Mutations in a minibinder designed against a swarming motility protein

This site poses the problem of covering exposed aromatic and aliphatic side chains while accommodating the polar and charged groups scattered among them. It is a largely helical surface on a swarming motility protein from Pseudomonadota, and the sequence used may be a single domain. All structures and outcomes below come from computational prediction, and no binding was measured.

Target sequence: MNVHLFYSGCFSQWHKSDFSDNGLIFNCAEQYMMYSKALLFSDKSSASDILLAQHPRTQKMIGRKIKNFDEQIWLFFRGSIVFSANYAKFSQSDDLKSMLLNTGSSIIAEASPSDKIWGIGLAESDQLALNPKNWKGMNLLGIALMQVRASLRGENIELNKP

Starting binder, 80 residues: MSRKELIEKNKKQVEKLKEKVKKKNKNASPEKQEKVKKKFKIGEKHIKMHEEKIKSIKDLKVLEAHLNLALIGLEQLLFS

Folding the sequences together gives this model.
């Protein structure tokens, strides 16, 4: 089983990528994720500010201060939200879709030494990162990306009907 | 696999996860067991909220992905 490690680039939540959902345009997956988080907690002011924020760092900072935040609700829904963000991102760009599909059947993993929720808690240069048994994080972003990959393969098959 | 079959598969996975958590905490302190019971109640509420949010999803592969990720979210809640 091959492992595709990433830390930056097209699989990053901060990668600049314009995509639409429900009549809104997002400039990266982080913006979608933070917008959805704000709506989950009925914080319309933060949702509006996030859509106006051009840089992912600002979008993340607003997301950290969302009103009425409940960690147990967020912990439950965050995976589905990140899936929705990345599904829109990778389905709406032929280049990004190709990059994701070209990972084949490999395990996709975010090699972040400091992120044990979205990443594996190991650096990309760490030899231990190539074996999932050594991972120190959940790799929730990698899991979401692999789910997007599987979904797009079904969509691609239907679009290529003779 | 039909929409009904995907949802039923997910319900079975949820029940298996609940049994795993109950078994792991069988000998836990009364305080720990009470915290686990509260998490079960919270988890059930969130599953119902999630079911409402995914009603509009037509693509079964997309639906399956959401169900898989909700199961992961439930596991994170119950084992936290």
């Amino acid at each position: 089983m091959n492992v595709h490690l990433f830390y930056s680039g097209c699989f990053s939540q901060w990668h600049k990528s314009d995509f639409s959902d429900n009549g809104l345009i997002f400039n990266c997956a982080e913006q979608y994720m933070m917008y959805s988080k704000a709506l989950l907690f009925s914080d319309k002011s933060s949702a509006s500010d996030i859509l106006l924020a051009q840089h992912p760092r600002t979008q993340k900072m607003i997301g950290r201060k969302i009103k009425n935040f409940d960690e147990q609700i967020w912990l439950f829904f965050r995976g589905s939200i990140v899936f929705s963000a990345n599904y829109a991102k990778f389905s709406q760009s032929d280049d990004l879709k190709s990059m994701l599909l070209n990972t084949g059947s490999s395990i996709i993993a975010e090699a972040s030494p400091s992120d044990k929720i979205w990443g594996i808690g190991l650096a990309e240069s760490d030899q231990l990162a190539l074996n999932p048994k050594n991972w120190k994080g959940m790799n929730l972003l990698g899991i979401a990306l692999m789910q997007v990959r599987a979904s797009l393969r079904g969509e691609n098959i239907e679009l290529n009907k003779p | 696999m039909s929409r009904k079959e995907l949802i039923e598969k997910n319900k079975k996975q949820v029940e298996k996860l609940k049994e795993k958590v109950k078994k792991k905490n069988k000998n836990a302190s009364p305080e720990k067991q009470e915290k686990v019971k509260k998490k079960f109640k919270i988890g059930e509420k969130h599953i119902k909220m999630h079911e409402e949010k995914i009603k509009s999803i037509k693509d079964l592969k997309v639906l399956e992905a959401h169900l898989n990720l909700a199961l992961i979210g439930l596991e994170q809640l119950l084992f936290s």

Initially, the binder's second helix lies against target Phe76 and Phe77, while its third runs along the target from Ser151 past Phe83 to Gln72. Each variant carries one mutation in the binder and is compared with the incumbent, the best design so far.

1. H66L is predicted to weaken binding severely. In the third helix, binder His66 rests against target Ser80 and Phe83, whereas the leucine variant cannot be placed on the target with confidence. A flat, partly polar ring may suit this junction of hydroxyl and aromatic groups better than a branched hydrocarbon does. The starting design remains the incumbent.

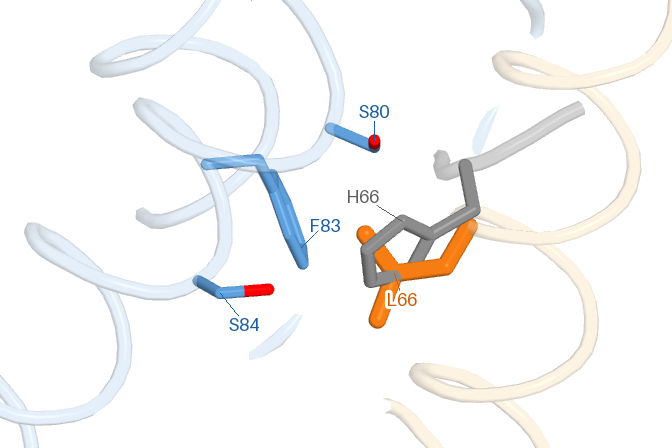
H66L beside target Ser80, Phe83 and Ser84, with the old side chain in gray, the new one in orange and target residues in blue. Dashes in these pictures mark polar contacts in a single prediction; only those that persist from model to model count as bonds in the text.

2. With K53M, the modelled interface improves. Binder Lys53, in the second helix, lies against target Phe77, and methionine keeps that contact. It offers similar reach and flexibility without the charge, which probably makes it a better cover for an exposed aromatic ring. This variant becomes the incumbent.

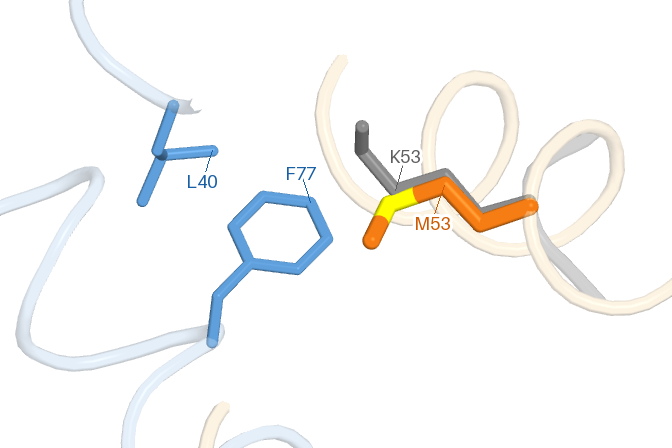
K53M with target Leu40 and Phe77.

3. H46R is predicted to be highly damaging. His46, also in the binder's second helix, meets target Ile73, Phe76 and Phe77; with arginine, no reliable binding arrangement emerges. These neighbors are all nonpolar, so a long, charged side chain plausibly loses hydration here without finding a compensating partner. His46 stays.

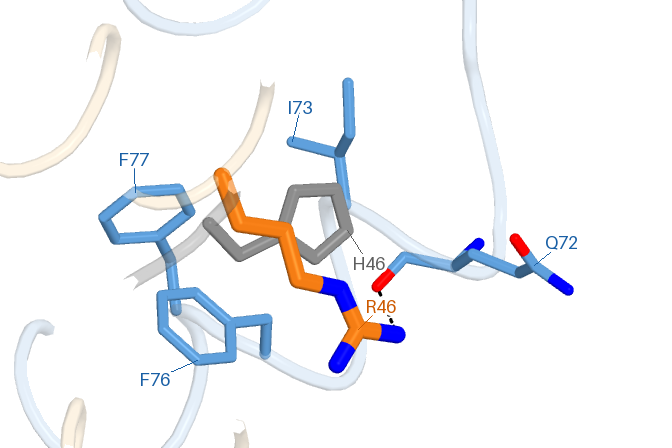
H46R with target Gln72, Ile73, Phe76 and Phe77.

4. Q76K makes the design much less likely to bind, by the model. Binder Gln76, late in the third helix, touches target Leu75 and Met138 and hydrogen-bonds to target Arg78. The lysine variant has no dependable bound structure. Lysine cannot accept a hydrogen bond from arginine and may also be repelled by it. The mutation is dropped.

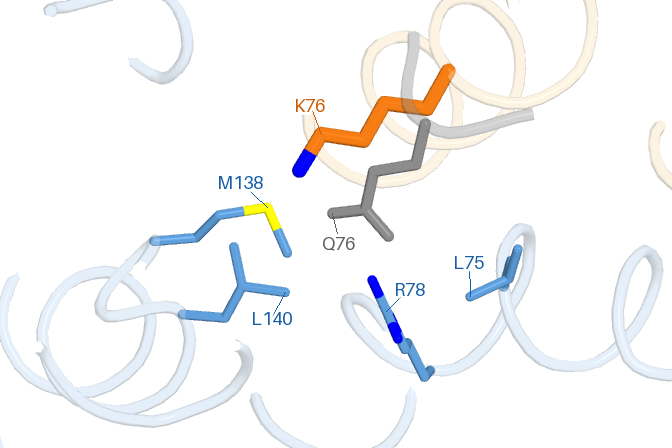
Q76K with target Leu75, Arg78, Met138 and Leu140.

5. Predicted affinity is lower with L69F. Binder Leu69, midway along the third helix, sits against target Gly79, Ser80 and Phe83. Phenylalanine retains these and reaches target Leu140, Ile143, Ala144 and Gln147. Elsewhere, however, binder His46, Ile47 and Val62 lose contact with target Phe77, Phe76 and Phe83, respectively. The rigid ring seems to gain local packing at the expense of the wider fit, and leucine is retained.

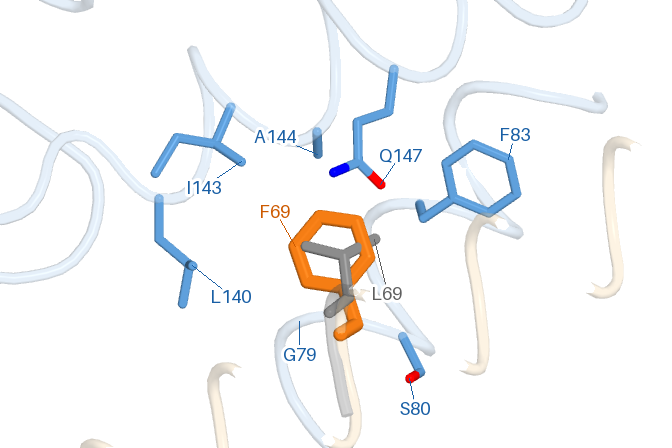
L69F with target Gly79, Ser80, Phe83, Leu140, Ile143, Ala144 and Gln147.

6. The modelled interface deteriorates sharply with A65F. Binder Ala65, a turn earlier, contacts target Phe83 and Gln147, and phenylalanine adds target Ile157 and Leu159. The binder shifts, separating its Ile47 and His50 from target Phe76 and its Met49 from target Phe77. The likely cause is too little room for a ring in the original arrangement. The incumbent is unchanged.

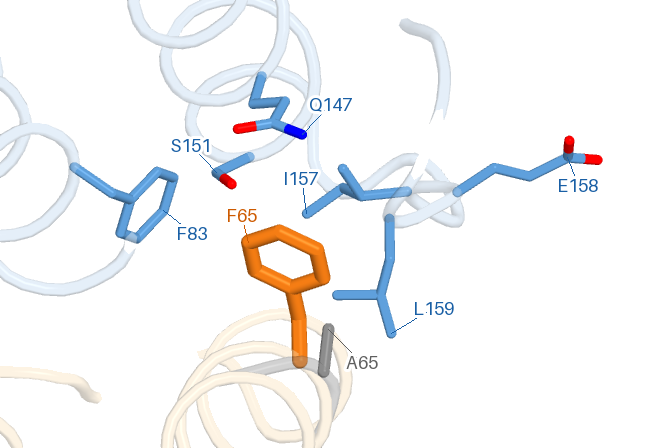
A65F with target Phe83, Gln147, Ile157 and Leu159, the old binder superimposed on the new pose.

7. Q76R is predicted to weaken binding greatly. In place of binder Gln76's hydrogen bond to target Arg78 and its packing against target Leu75 and Met138, the model finds no convincing complex. Arginine, like lysine, is positive and cannot accept that bond, which suggests a shared cause for both results. Glutamine is kept.

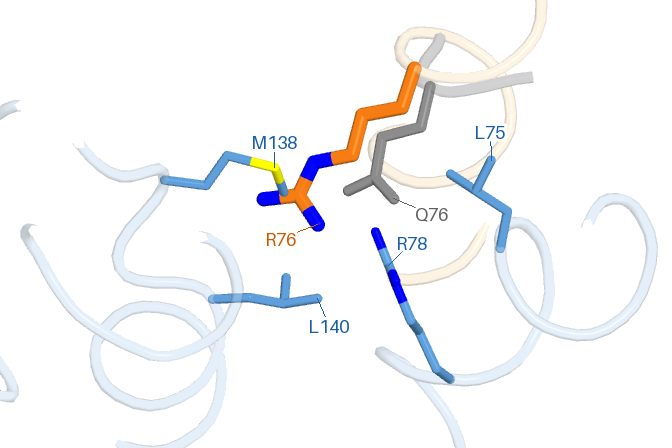
Q76R, superimposed on the earlier design's pose, with target Leu75, Arg78, Met138 and Leu140.

8. For G73E, predicted affinity is far lower. Binder Gly73, in the third helix, only grazes target Leu75 and Phe76. Glutamate contacts target Leu75 and Met138 and forms a salt bridge with target Arg78, but the binder moves: its His46 leaves target Ile73 and Phe77, and its Ile47 leaves target Phe76. Glycine probably permits a close approach whose loss outweighs the new charge pair, and it stays.

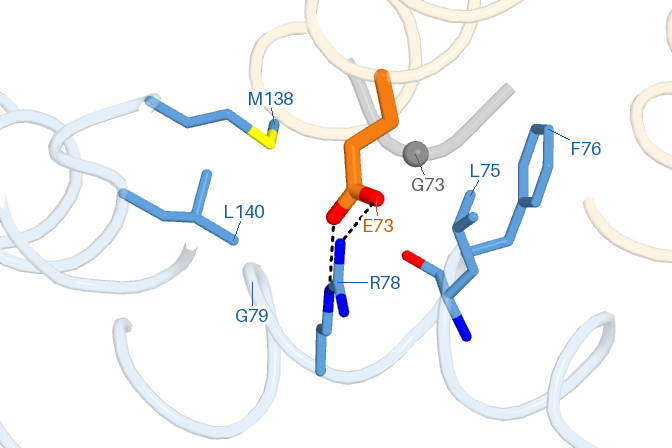
G73E with target Leu75, Phe76, Arg78, Gly79 and Met138.

9. L69V leaves the design far less likely to bind, by the model. Binder Leu69's packing against target Gly79, Ser80 and Phe83 gives way to an uncertain placement of the whole binder. Valine is nonpolar but shorter, and its branch next to the backbone is less favorable in a helix, so it may fill this space poorly. It is discarded.

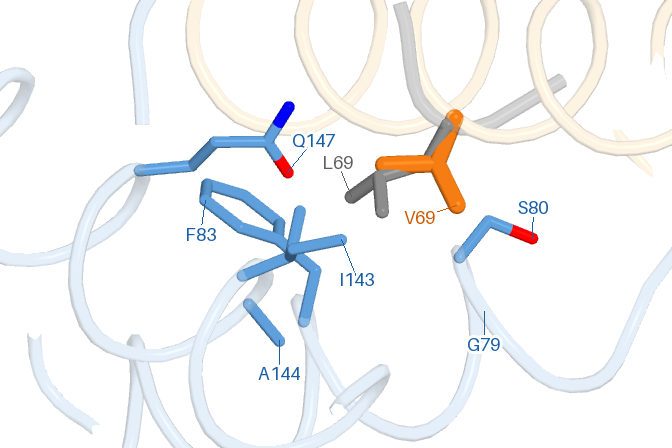
L69V with target Gly79, Ser80, Phe83, Ile143, Ala144 and Gln147.

10. L69K is predicted to be severely damaging. Lysine has the length to reach the target surface around Gly79 and Phe83 that leucine covers, yet no trustworthy complex results. Burying its charge between the two proteins would presumably be costly. The incumbent stands.

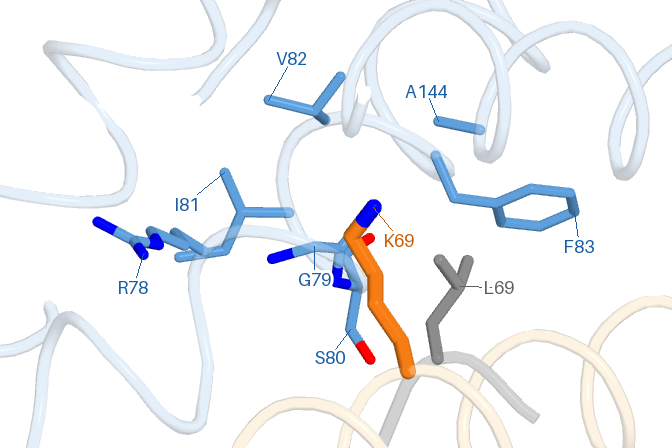
L69K, superimposed on the earlier design's pose, with target Gly79, Ser80, Phe83 and Ala144.

11. V62I is predicted to be tolerated, with essentially no change. Binder Val62, early in the third helix, contacts target Phe83 and Tyr87, and isoleucine does the same. Both are branched hydrocarbons suited to aromatic neighbors, and the extra carbon apparently adds little. Valine is retained.

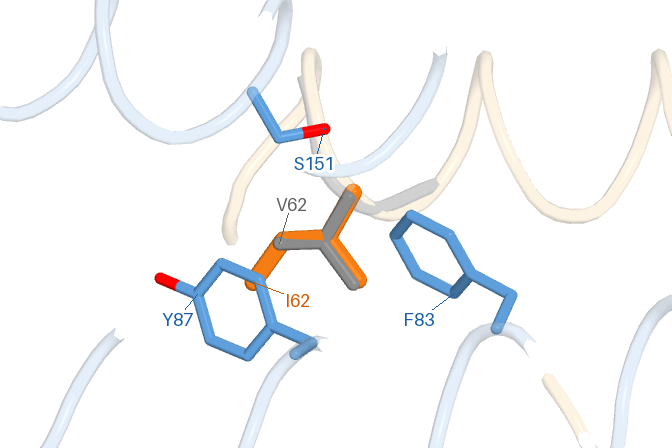
V62I with target Phe83, Tyr87 and Ser151.

12. With L69Q, the modelled interface deteriorates greatly. Leucine's contacts with target Gly79, Ser80 and Phe83 again give way to a complex the model cannot settle. Glutamine is uncharged and close to leucine in size, so the result suggests that polarity is unwelcome here even without a charge. Binder Leu69 remains.

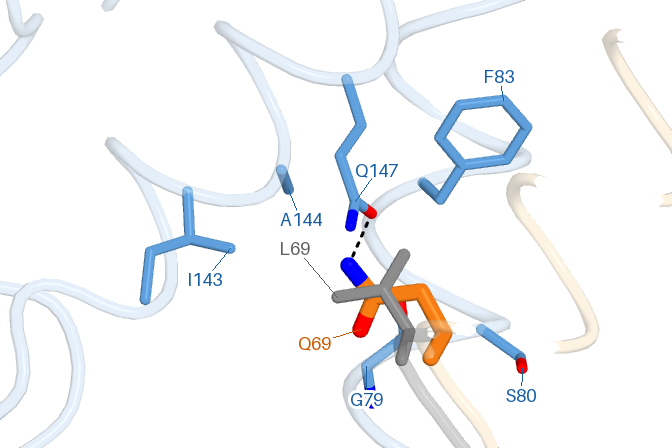
L69Q with target Gly79, Ser80, Phe83, Ile143, Ala144 and Gln147.

13. K61A is predicted to strengthen binding. Binder Lys61, near the start of the third helix, makes a backbone hydrogen bond to target Ser151 and touches both that residue and target Gly154. Alanine preserves all of this, so the contacts do not explain the gain. Its preference for helices, or the removal of a flexible charged chain, may contribute. The new incumbent carries K53M and K61A.

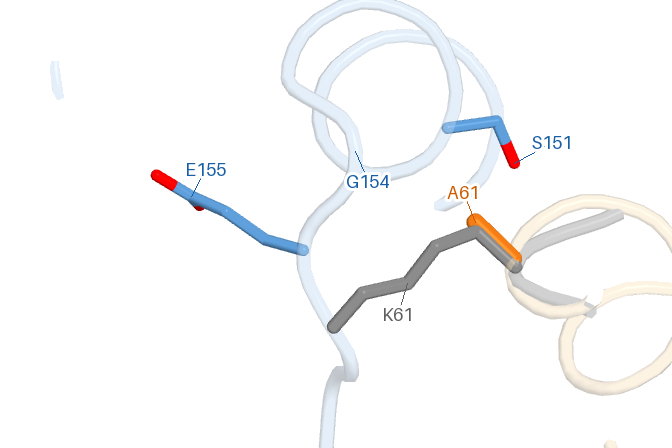
K61A with target Ser151, Gly154 and Glu155.

14. A65G leaves predicted affinity about the same. Binder Ala65 rests on target Phe83, whereas glycine only brushes target Phe83, Gln147 and Ser151, and binder Val62 also loses its contact with that ring. Together with A65F, this suggests that smallness matters more here than the packing of the methyl group. Alanine is kept.

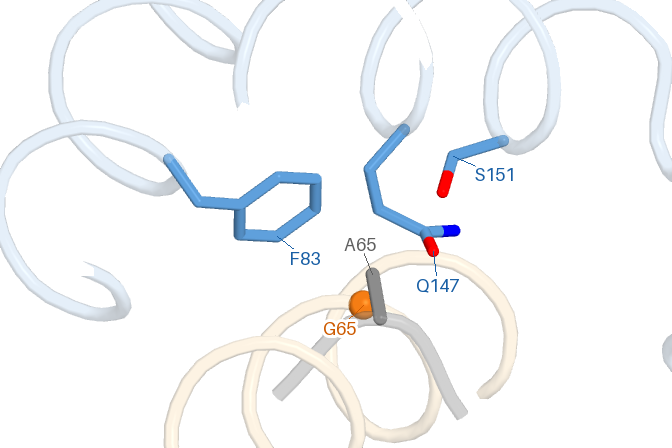
A65G with target Phe83, Gln147 and Ser151.

15. The modelled interface is effectively unchanged by I47V. Binder Ile47, in the second helix, touches target Phe76, and the shorter valine still reaches it. Either branched side chain appears to supply enough nonpolar surface. The incumbent keeps isoleucine.

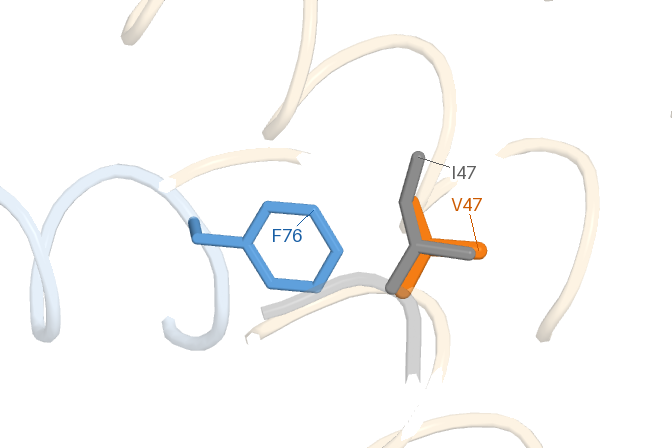
I47V with target Phe76.

16. H46L is predicted to be strongly advantageous. Binder His46 contacts target Ile73, Phe76 and Phe77, and leucine keeps only Ile73 and Phe76. The gain therefore seems to reflect the character of the contact more than its extent: leucine covers a hydrophobic patch without burying polar nitrogens, an interpretation that also fits H46R. The mutation joins K53M and K61A in the incumbent.

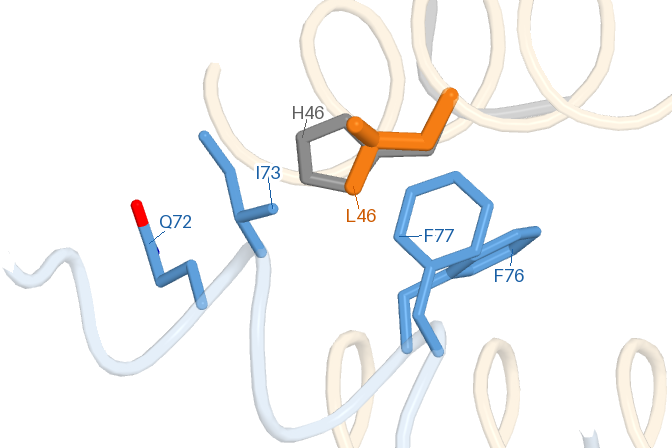
H46L with target Gln72, Ile73, Phe76 and Phe77.

17. L69M is predicted to be tolerated, without a clear gain or loss. Binder Leu69 now contacts target Gly79, Ser80, Phe83 and Gln147. Methionine exchanges Gln147 for target Ile143 and Ala144, while binder Ile72 loses its own contact with Ile143. Being nonpolar, flexible and near leucine in volume, methionine plausibly fits where the shorter, bulkier and polar replacements do not. Leucine stays.

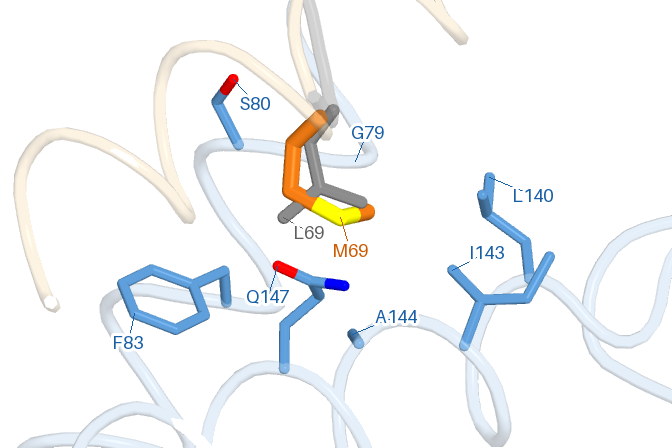
L69M with target Gly79, Ser80, Phe83, Ile143, Ala144 and Gln147.

18. With K9L, the design is about as likely to bind, by the model. Binder Lys9, in the first helix, forms a salt bridge with target Glu158, while leucine makes no consistent target contact. Binder His66 gains contact with target Ser80, and binder Ala61 loses target Gly154. The peripheral salt bridge may contribute little because water competes for both charges. Lysine is retained.

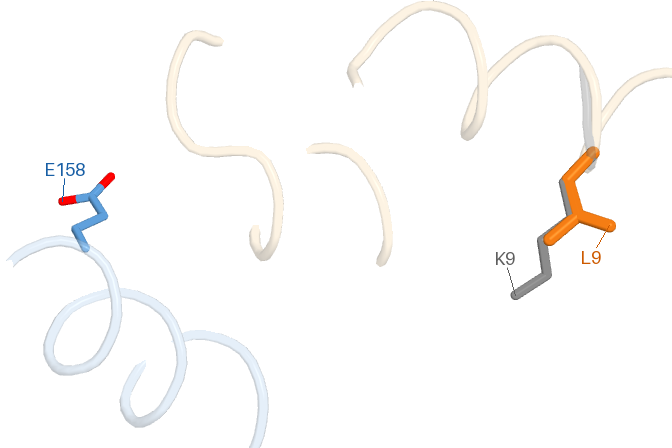
K9L with target Glu158.

The best design overall is the variant from paragraph 16, carrying H46L, K53M and K61A. Its interface is modelled with confidence, and its predicted affinity is far higher than that of the starting design.

Final binder: MSRKELIEKNKKQVEKLKEKVKKKNKNASPEKQEKVKKKFKIGEKLIKMHEEMIKSIKDLAVLEAHLNLALIGLEQLLFS

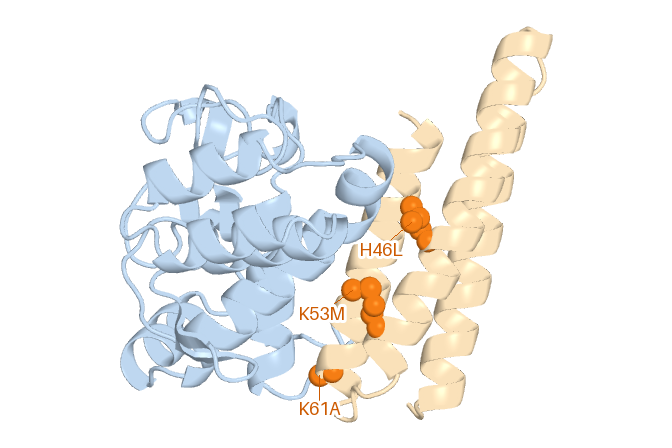
The final complex, with the target in pale blue, the binder in pale orange and the side chains that differ from the start as orange spheres.

The predictions favor a binder that covers this target's hydrophobic surface with nonpolar side chains of moderate size. Against target Ile73, Phe76 and Phe77, they favor leucine at binder position 46, methionine at 53, and isoleucine or valine at 47. Around target Phe83, binder position 69 calls for leucine or methionine, 62 accepts valine or isoleucine, and 65 should stay small. Glycine is preferred to glutamate at binder position 73, and alanine to lysine at 61, where the hydrogen bond to target Ser151 comes from the backbone.

Some polar binder residues appear worth keeping: His66 against target Phe83, and Gln76 as the hydrogen-bond partner of target Arg78. The salt bridge to target Glu158 seems dispensable. The predictions disfavor positive charge at binder positions 46, 69 and 76, a polar or shortened side chain at 69, and added bulk at 65, 69 or 73, where new local contacts come at the cost of the second helix's hold on target Phe76 and Phe77.